# Substitutions in a helical minibinder against a bacterial VOC domain protein

The starting design was an 83-residue minibinder with three helices, set against a bacterial VOC domain-containing protein. Every structure and binding outcome here was computed rather than measured.

Target sequence: MKLNHIHVGVCDLTAALEWLDRVWKLKPQFHNERMATISFGSFILILDAAEVDSPATIGFESDDCDRDFKAVLERGAVALESPGNKAWGARAAYIQGPGKLKFEIEGPLG

Starting binder: MEDLEKIRKKLEDILDNLENGEFDDEDMFGAIHRIIRLILALGDEELLEMLNKAFNEELSLKEKKEILKEVAEIMIEDIKRQQ

Predicted starting complex, target first:
């Protein structure tokens, strides 16, 4: 599996983007009132506008979502959602991480 | 960097689901997130302005789907020209 994206909800998207620009000199390739994306080359940070700040989700790209999901459960991971085909053309599963972190495993349709 | 063949296959899977699937607003947002990541992986940022039109809340779900299909079709065609 490979890190593909990190997704987080923020309650004030404008303030978040201003902070990232001021502190890190990071600018989005795409932004509007609902979301923004900042590419780090090998992965993408996605900020969504939300009513409250939300836990970050770490998205892994997988060649086989079911295989990798089974492997992490065998290592003691707690499932949030078992593998399923999503309307956006991918098969995804979700895992509770440490603290508030969440993980997504995303791969080809099953 | 993900190779062009893998990106094309992901776009084809998205198109198949846009054609055949029932979509709600959460599904639409999921599709937008996946397409944006593929646009950035190709470095074809001209399509971001076209994709932004799908955020217009006055559009029907059908109209938003047509925008996403057009973006994905353009990306697939661009990949084919490079091969």
């Amino acid at each position: 599996m490979k890190l593909n994206h990190i997704h987080v909800g923020v309650c004030d998207l404008t303030a978040a983007l201003e902070w990232l620009d001021r502190v890190w000199k990071l600018k989005p390739q795409f932004h509007n009132e609902r979301m923004a994306t900042i590419s780090f080359g090998s992965f993408i940070l996605i900020l969504d506008a939300a009513e409250v700040d939300s836990p970050a989700t770490i998205g892994f790209e997988s060649d086989d979502c079911d295989r990798d999901f089974k492997a992490v459960l065998e290592r003691g991971a707690v499932a949030l959602e078992s593998p399923g085909n999503k309307a956006w053309g991918a098969r995804a599963a979700y895992i509770q991480g440490p603290g508030k972190l969440k993980f997504e495993i995303e791969g080809p349709l099953g | 960097m993900e190779d062009l063949e893998k990106i094309r296959k992901k776009l084809e899977d998205i198109l198949d689901n846009l054609e055949n699937g029932e979509f709600d607003d959460e599904d639409m947002f999921g599709a937008i997130h996946r397409i944006i990541r593929l646009i950035l992986a190709l470095g074809d940022e001209e399509l971001l302005e076209m994709l932004n039109k799908a955020f217009n809340e006055e559009l029907s779900l059908k109209e938003k789907k047509e925008i996403l299909k057009e973006v994905a079709e353009i990306m697939i065609e661009d990949i084919k020209r490079q091969q």

The binder's second helix lay across the target's strands, where its R34 and R37 formed salt bridges with the target's E106 and its H33 hydrogen-bonded to the target's D48. The third helix covered the target's Q29, F30 and N32. The first helix and the following loop met the target's loop around A87 and W88.

## Variant 1: positions 21 and 48

The first variant changed G to V at position 21, a loop site with no stable target contact, and L to F at position 48, where leucine rested against the target's Q29 and F30.

With both installed, the binder was predicted to be superior and became the current lead. F48 kept the same partners, while V21 grazed the target's A87. An aromatic ring may suit the target's F30 better, but neither substitution was tested alone.

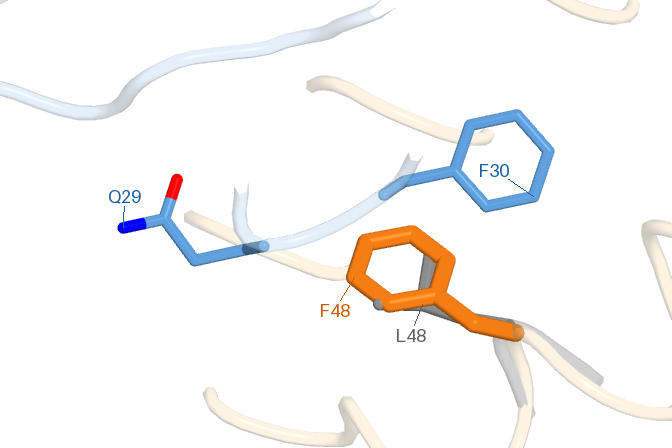
L to F at position 48 beside the target's Q29 and F30, with the old side chain gray, the new one orange and target residues blue. Throughout, dashed lines are the polar contacts of just the one model drawn; a bond that most other predictions lack is treated as absent in the text.

## Variant 2: position 40

Next came L to Y at position 40, in the second helix. The leucine had leaned on the target's Q29 and I44.

With tyrosine included, the binder was expected to track the current lead closely, so leucine stayed. Y40 retained both partners, reached the target's S39 and hydrogen-bonded to its Q29 and T37. Those bonds may only have repaid the cost of taking polar groups out of water.

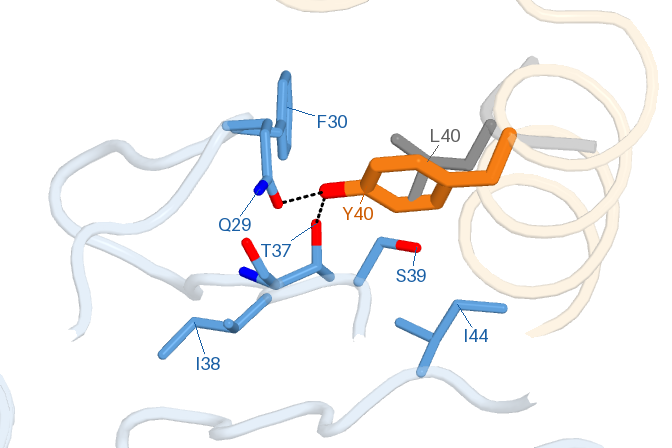
L to Y at position 40, with the target's Q29, T37, S39 and I44.

## Variant 3: positions 2 and 57

This variant combined E to R at position 2 with E to P at position 57. The binder's E2 had sat near the target's like-charged E61, and its E57 had formed a salt bridge with the target's R34.

The modelled complex formed about as readily, and the pair was dropped. Neither new residue held a target contact. Losing a repulsion may have offset losing an attraction, or both may have mattered little.

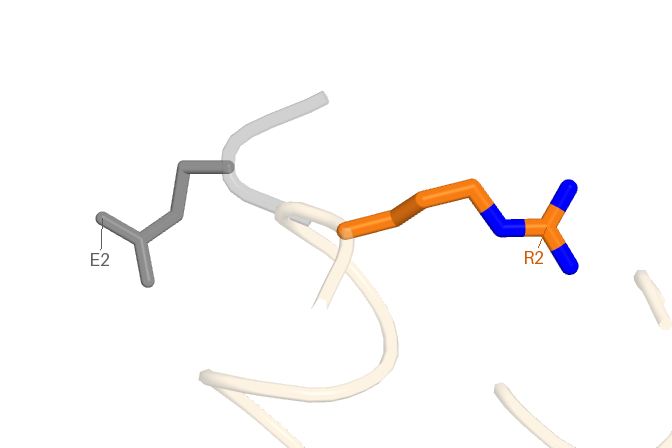
E to R at position 2, with the old binder overlaid on the new pose and no target residue close enough to draw.

## Variant 4: positions 23 and 27

Here the substitutions were F to V at position 23 and D to E at position 27. Both original residues lay against the target's A87.

The prediction was a probable loss in affinity, and the current lead stood. E27 still touched A87, but V23 did not, and the binder's N17 lost its hydrogen bonds to the target's backbone at K86 and A87. Valine may be too short to support this patch, though the glutamate could share the blame.

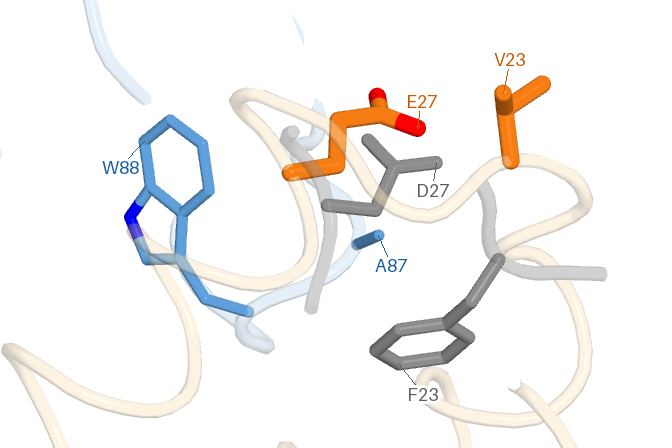
F to V at position 23 and D to E at position 27, near the target's A87 and W88.

## Variant 5: positions 23 and 24

F to M at position 23 was paired with D to N at position 24. Of the old loop residues, only the phenylalanine consistently touched the target, at A87.

The computed result was an equivalent binder, which was not kept. M23 preserved the contact, and N24 made none. A long nonpolar side chain apparently could stand in for the ring.

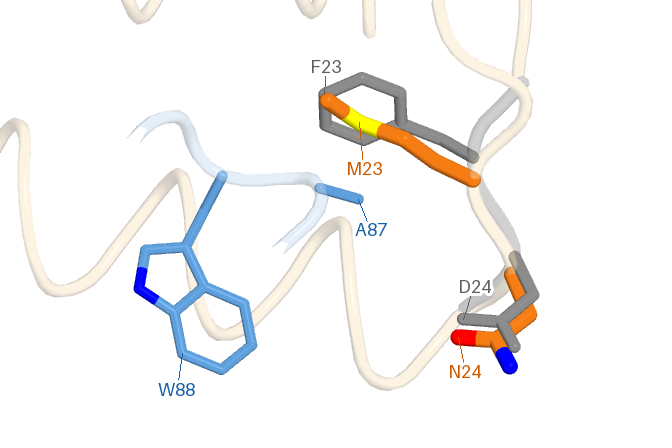
F to M at position 23 and D to N at position 24, near the target's A87 and W88.

## Variant 6: position 30

This variant made G to P at position 30, where the second helix just brushed the target's W88.

Carrying proline, the binder was predicted to underperform the current lead and was set aside. P30 did press against W88, but the binder's I36 and R37 lost contact with the target's M35 and I46, respectively, and its K6 lost a salt bridge to the target's D63. Proline lacks a backbone NH and may have distorted the helix.

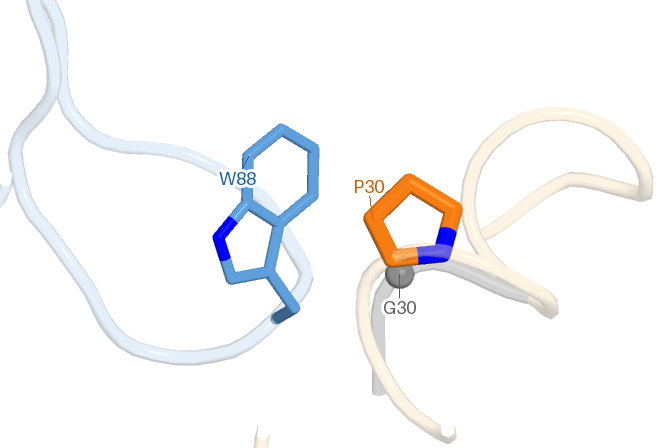
G to P at position 30, beside the target's W88.

## Variant 7: positions 23 and 52

F to M at position 23 returned, now with N to D at position 52. The phenylalanine had touched the target's A87; the asparagine had met the target's F30 and hydrogen-bonded to its N32.

The complex was expected to form just as readily, leaving the current lead unchanged. Both replacements kept those contacts, plausibly because aspartate matches asparagine in shape and also accepts hydrogen bonds.

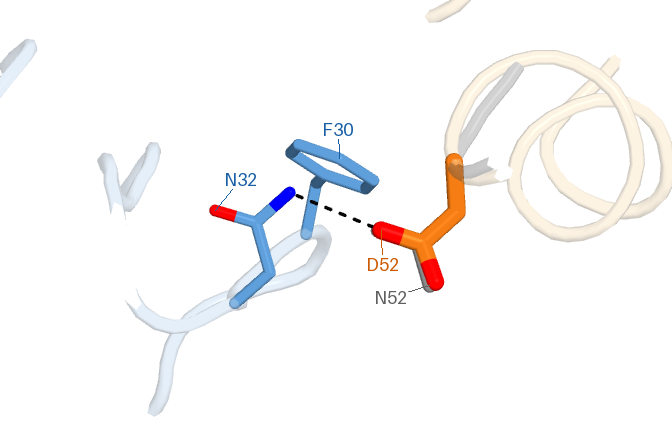
N to D at position 52, with the target's F30 and N32.

## Variant 8: position 14

The next substitution was I to W at position 14, in the first helix. Isoleucine had only skimmed the target's W88 and G89.

The models pointed to a large loss in affinity, so isoleucine stayed. W14 lay against W88 and hydrogen-bonded to its backbone, but the binder's K6, D13 and N17 lost contacts with the target's D63, L109 and A87, respectively. The bulky ring probably nudged the first helix out of place.

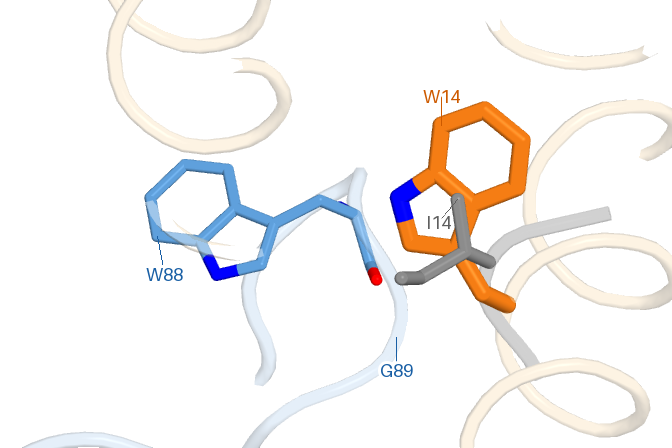
I to W at position 14, with the target's W88 and G89.

## Variant 9: position 30

This variant made G to M at position 30, where glycine had only lightly touched the target's W88.

With methionine installed, the binder was predicted to be superior and became the current lead. M30 settled against W88, and the binder's R37 gained a hydrogen bond to the target's H5, although the binder's E57 salt bridge and N17 packing on the target's A87 disappeared. Methionine likely covered the tryptophan while favoring a helix more than glycine or proline does.

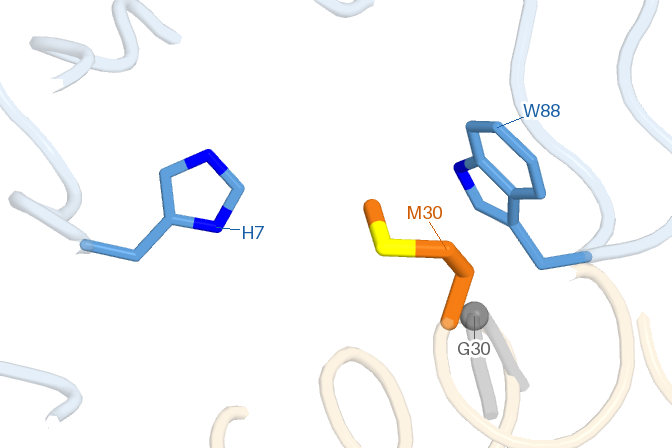
G to M at position 30, with the target's H7 and W88.

## Variant 10: positions 37 and 48

R to V at position 37 came with F to I at position 48. The arginine had hydrogen-bonded to the target's N4 and H5, lain against its H5, I44 and I46, and paired with its E106. The phenylalanine had covered the target's Q29 and F30.

This binder was expected to fall far behind the current lead and was discarded. V37 reached only the target's I44, and I48 only its Q29. Losing the arginine's network was probably costly, but its share could not be separated from that of the lost ring.

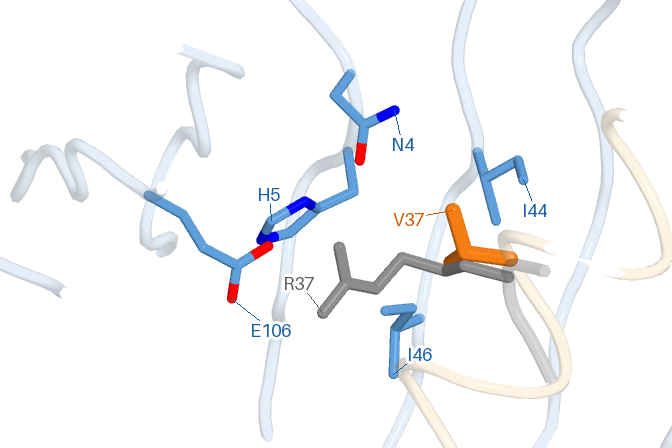
R to V at position 37, with the target's N4, H5, I44, I46 and E106.

## Variant 11: positions 41 and 52

A to R at position 41 accompanied N to D at position 52. Alanine had made no lasting target contact, while asparagine had engaged the target's F30 and N32.

The modelled complex formed about as readily, so neither was adopted. D52 kept both partners, and R41 formed a salt bridge with the target's E61. Such pairs often add little when water competes for the charges.

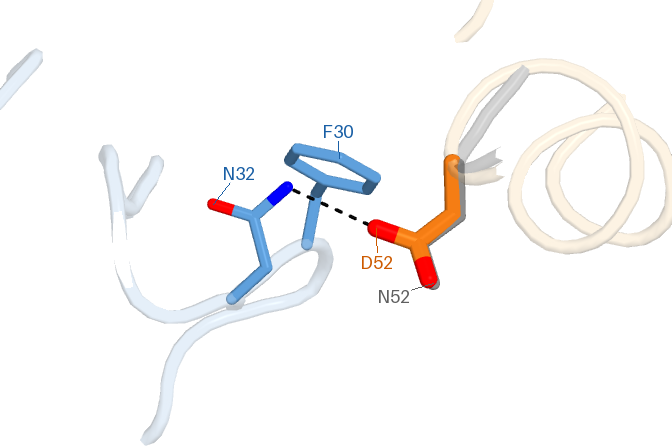
N to D at position 52, beside the target's F30 and N32.

## Variant 12: positions 26 and 52

This variant joined E to Y at position 26 with N to D at position 52. The glutamate had no regular target partner; the asparagine contacted the target's F30 and N32.

The forecast was no real difference in affinity, and the current lead remained. Y26 reached the target's W88, and D52 preserved the old contacts. With the binder's M30 already on W88, further coverage may have offered little.

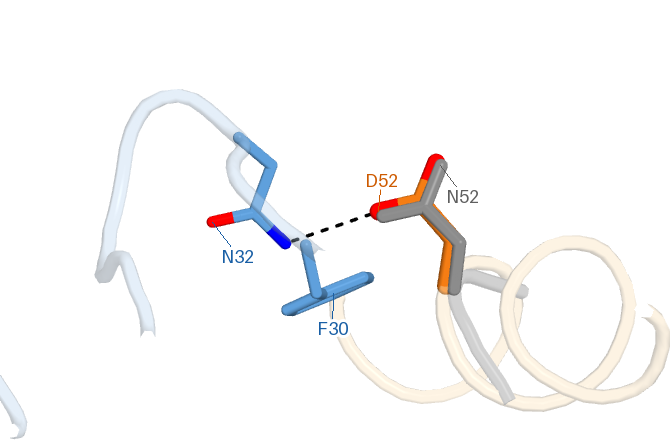
N to D at position 52, near the target's F30 and N32.

## Variant 13: position 52

N to D at position 52 was then made alone, replacing the amide that met the target's F30 and N32.

The binder was predicted to be equivalent, and asparagine stayed. D52 held the same packing and hydrogen bond, suggesting that this site was indifferent to the added charge.

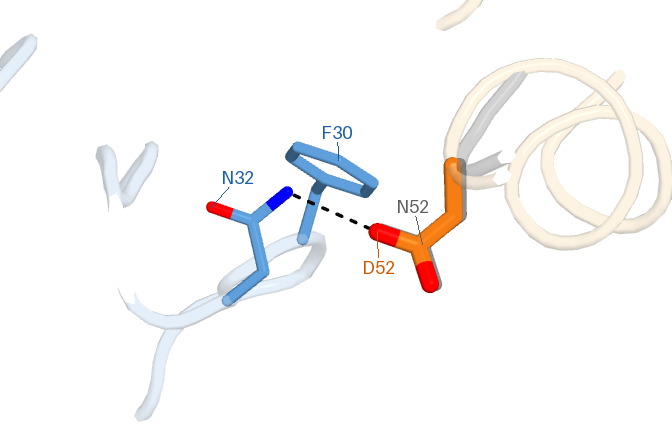
N to D at position 52, shown with the target's F30 and N32.

## Variant 14: positions 9 and 41

K to R at position 9 was combined with A to R at position 41. Neither original residue consistently touched the target.

With both included, the binder was expected to keep pace with the current lead, which stayed. R9 found no partner, and R41 only grazed the target's N4 and S42. Its earlier salt bridge did not recur, hinting at a mobile side chain.

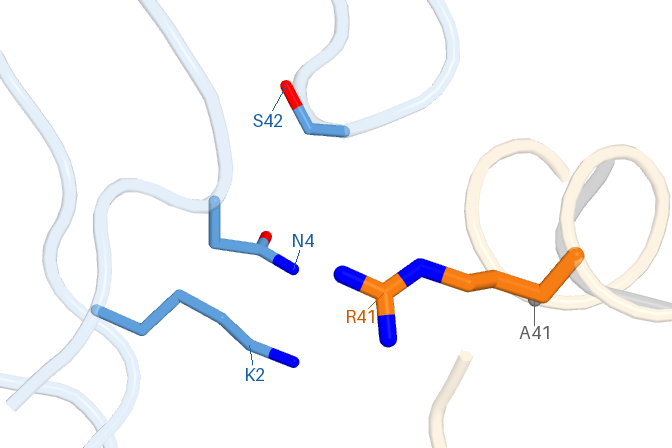
A to R at position 41, with the target's K2, N4 and S42.

## Variant 15: position 30

Here the substitution was M to Q at position 30, where methionine rested on the target's W88.

The complex was predicted to form as readily, and methionine was retained. Q30 also lay against W88, so reach and helix compatibility seemed to matter more than strict hydrophobicity.

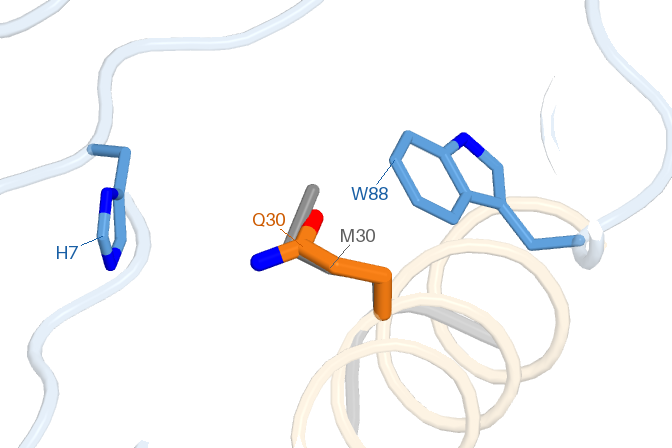
M to Q at position 30, with the target's H7 and W88.

## Variant 16: position 31

This variant made A to G at position 31, removing a methyl group that touched the target's W88.

The models suggested no real change in affinity, and alanine stayed. G31 kept only a faint contact, but the binder's M30 and R34 presumably covered W88 well enough.

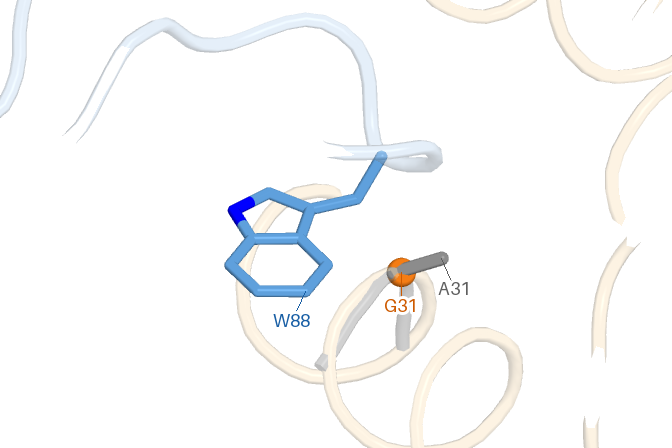
A to G at position 31, beside the target's W88.

## The final design and what the target wants

The best design was variant 9, carrying G to V at position 21, L to F at position 48 and G to M at position 30. It was predicted to bind far better than the start, with a confidently modelled interface.

Final binder: MEDLEKIRKKLEDILDNLENVEFDDEDMFMAIHRIIRLILALGDEELFEMLNKAFNEELSLKEKKEILKEVAEIMIEDIKRQQ

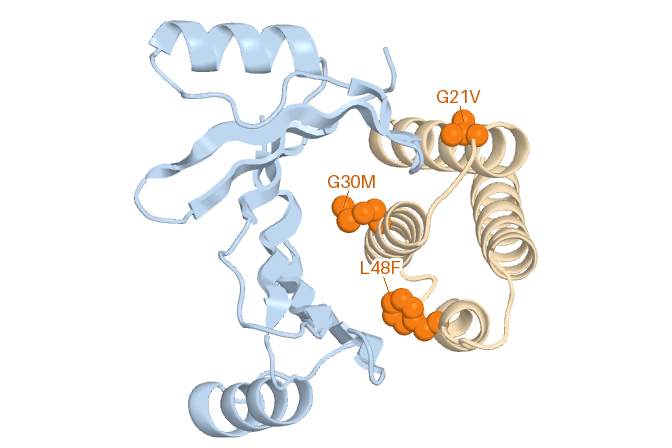
The whole final complex, with the target pale blue, the binder pale orange and side chains that differ from the start as orange spheres.

The predictions favored a long, helix-compatible side chain at binder position 30, methionine or glutamine, against the target's W88. They also favored keeping R37, which reached the target's N4, H5 and E106, and F48 on the target's F30, though neither was tested alone. Near the target's A87, the favored binder residues were V21, also never isolated, and phenylalanine or methionine at position 23. The binder's H33, R34 and F55 held their contacts in the final design but were never varied.

Position 40 accepted leucine or tyrosine, position 52 asparagine or aspartate, and position 31 alanine or glycine. Extra arginines away from the main contacts brought no predicted gain. The models argued against proline at position 30, tryptophan at position 14, valine at 23 with glutamate at 27, and shortening residues 37 and 48 together.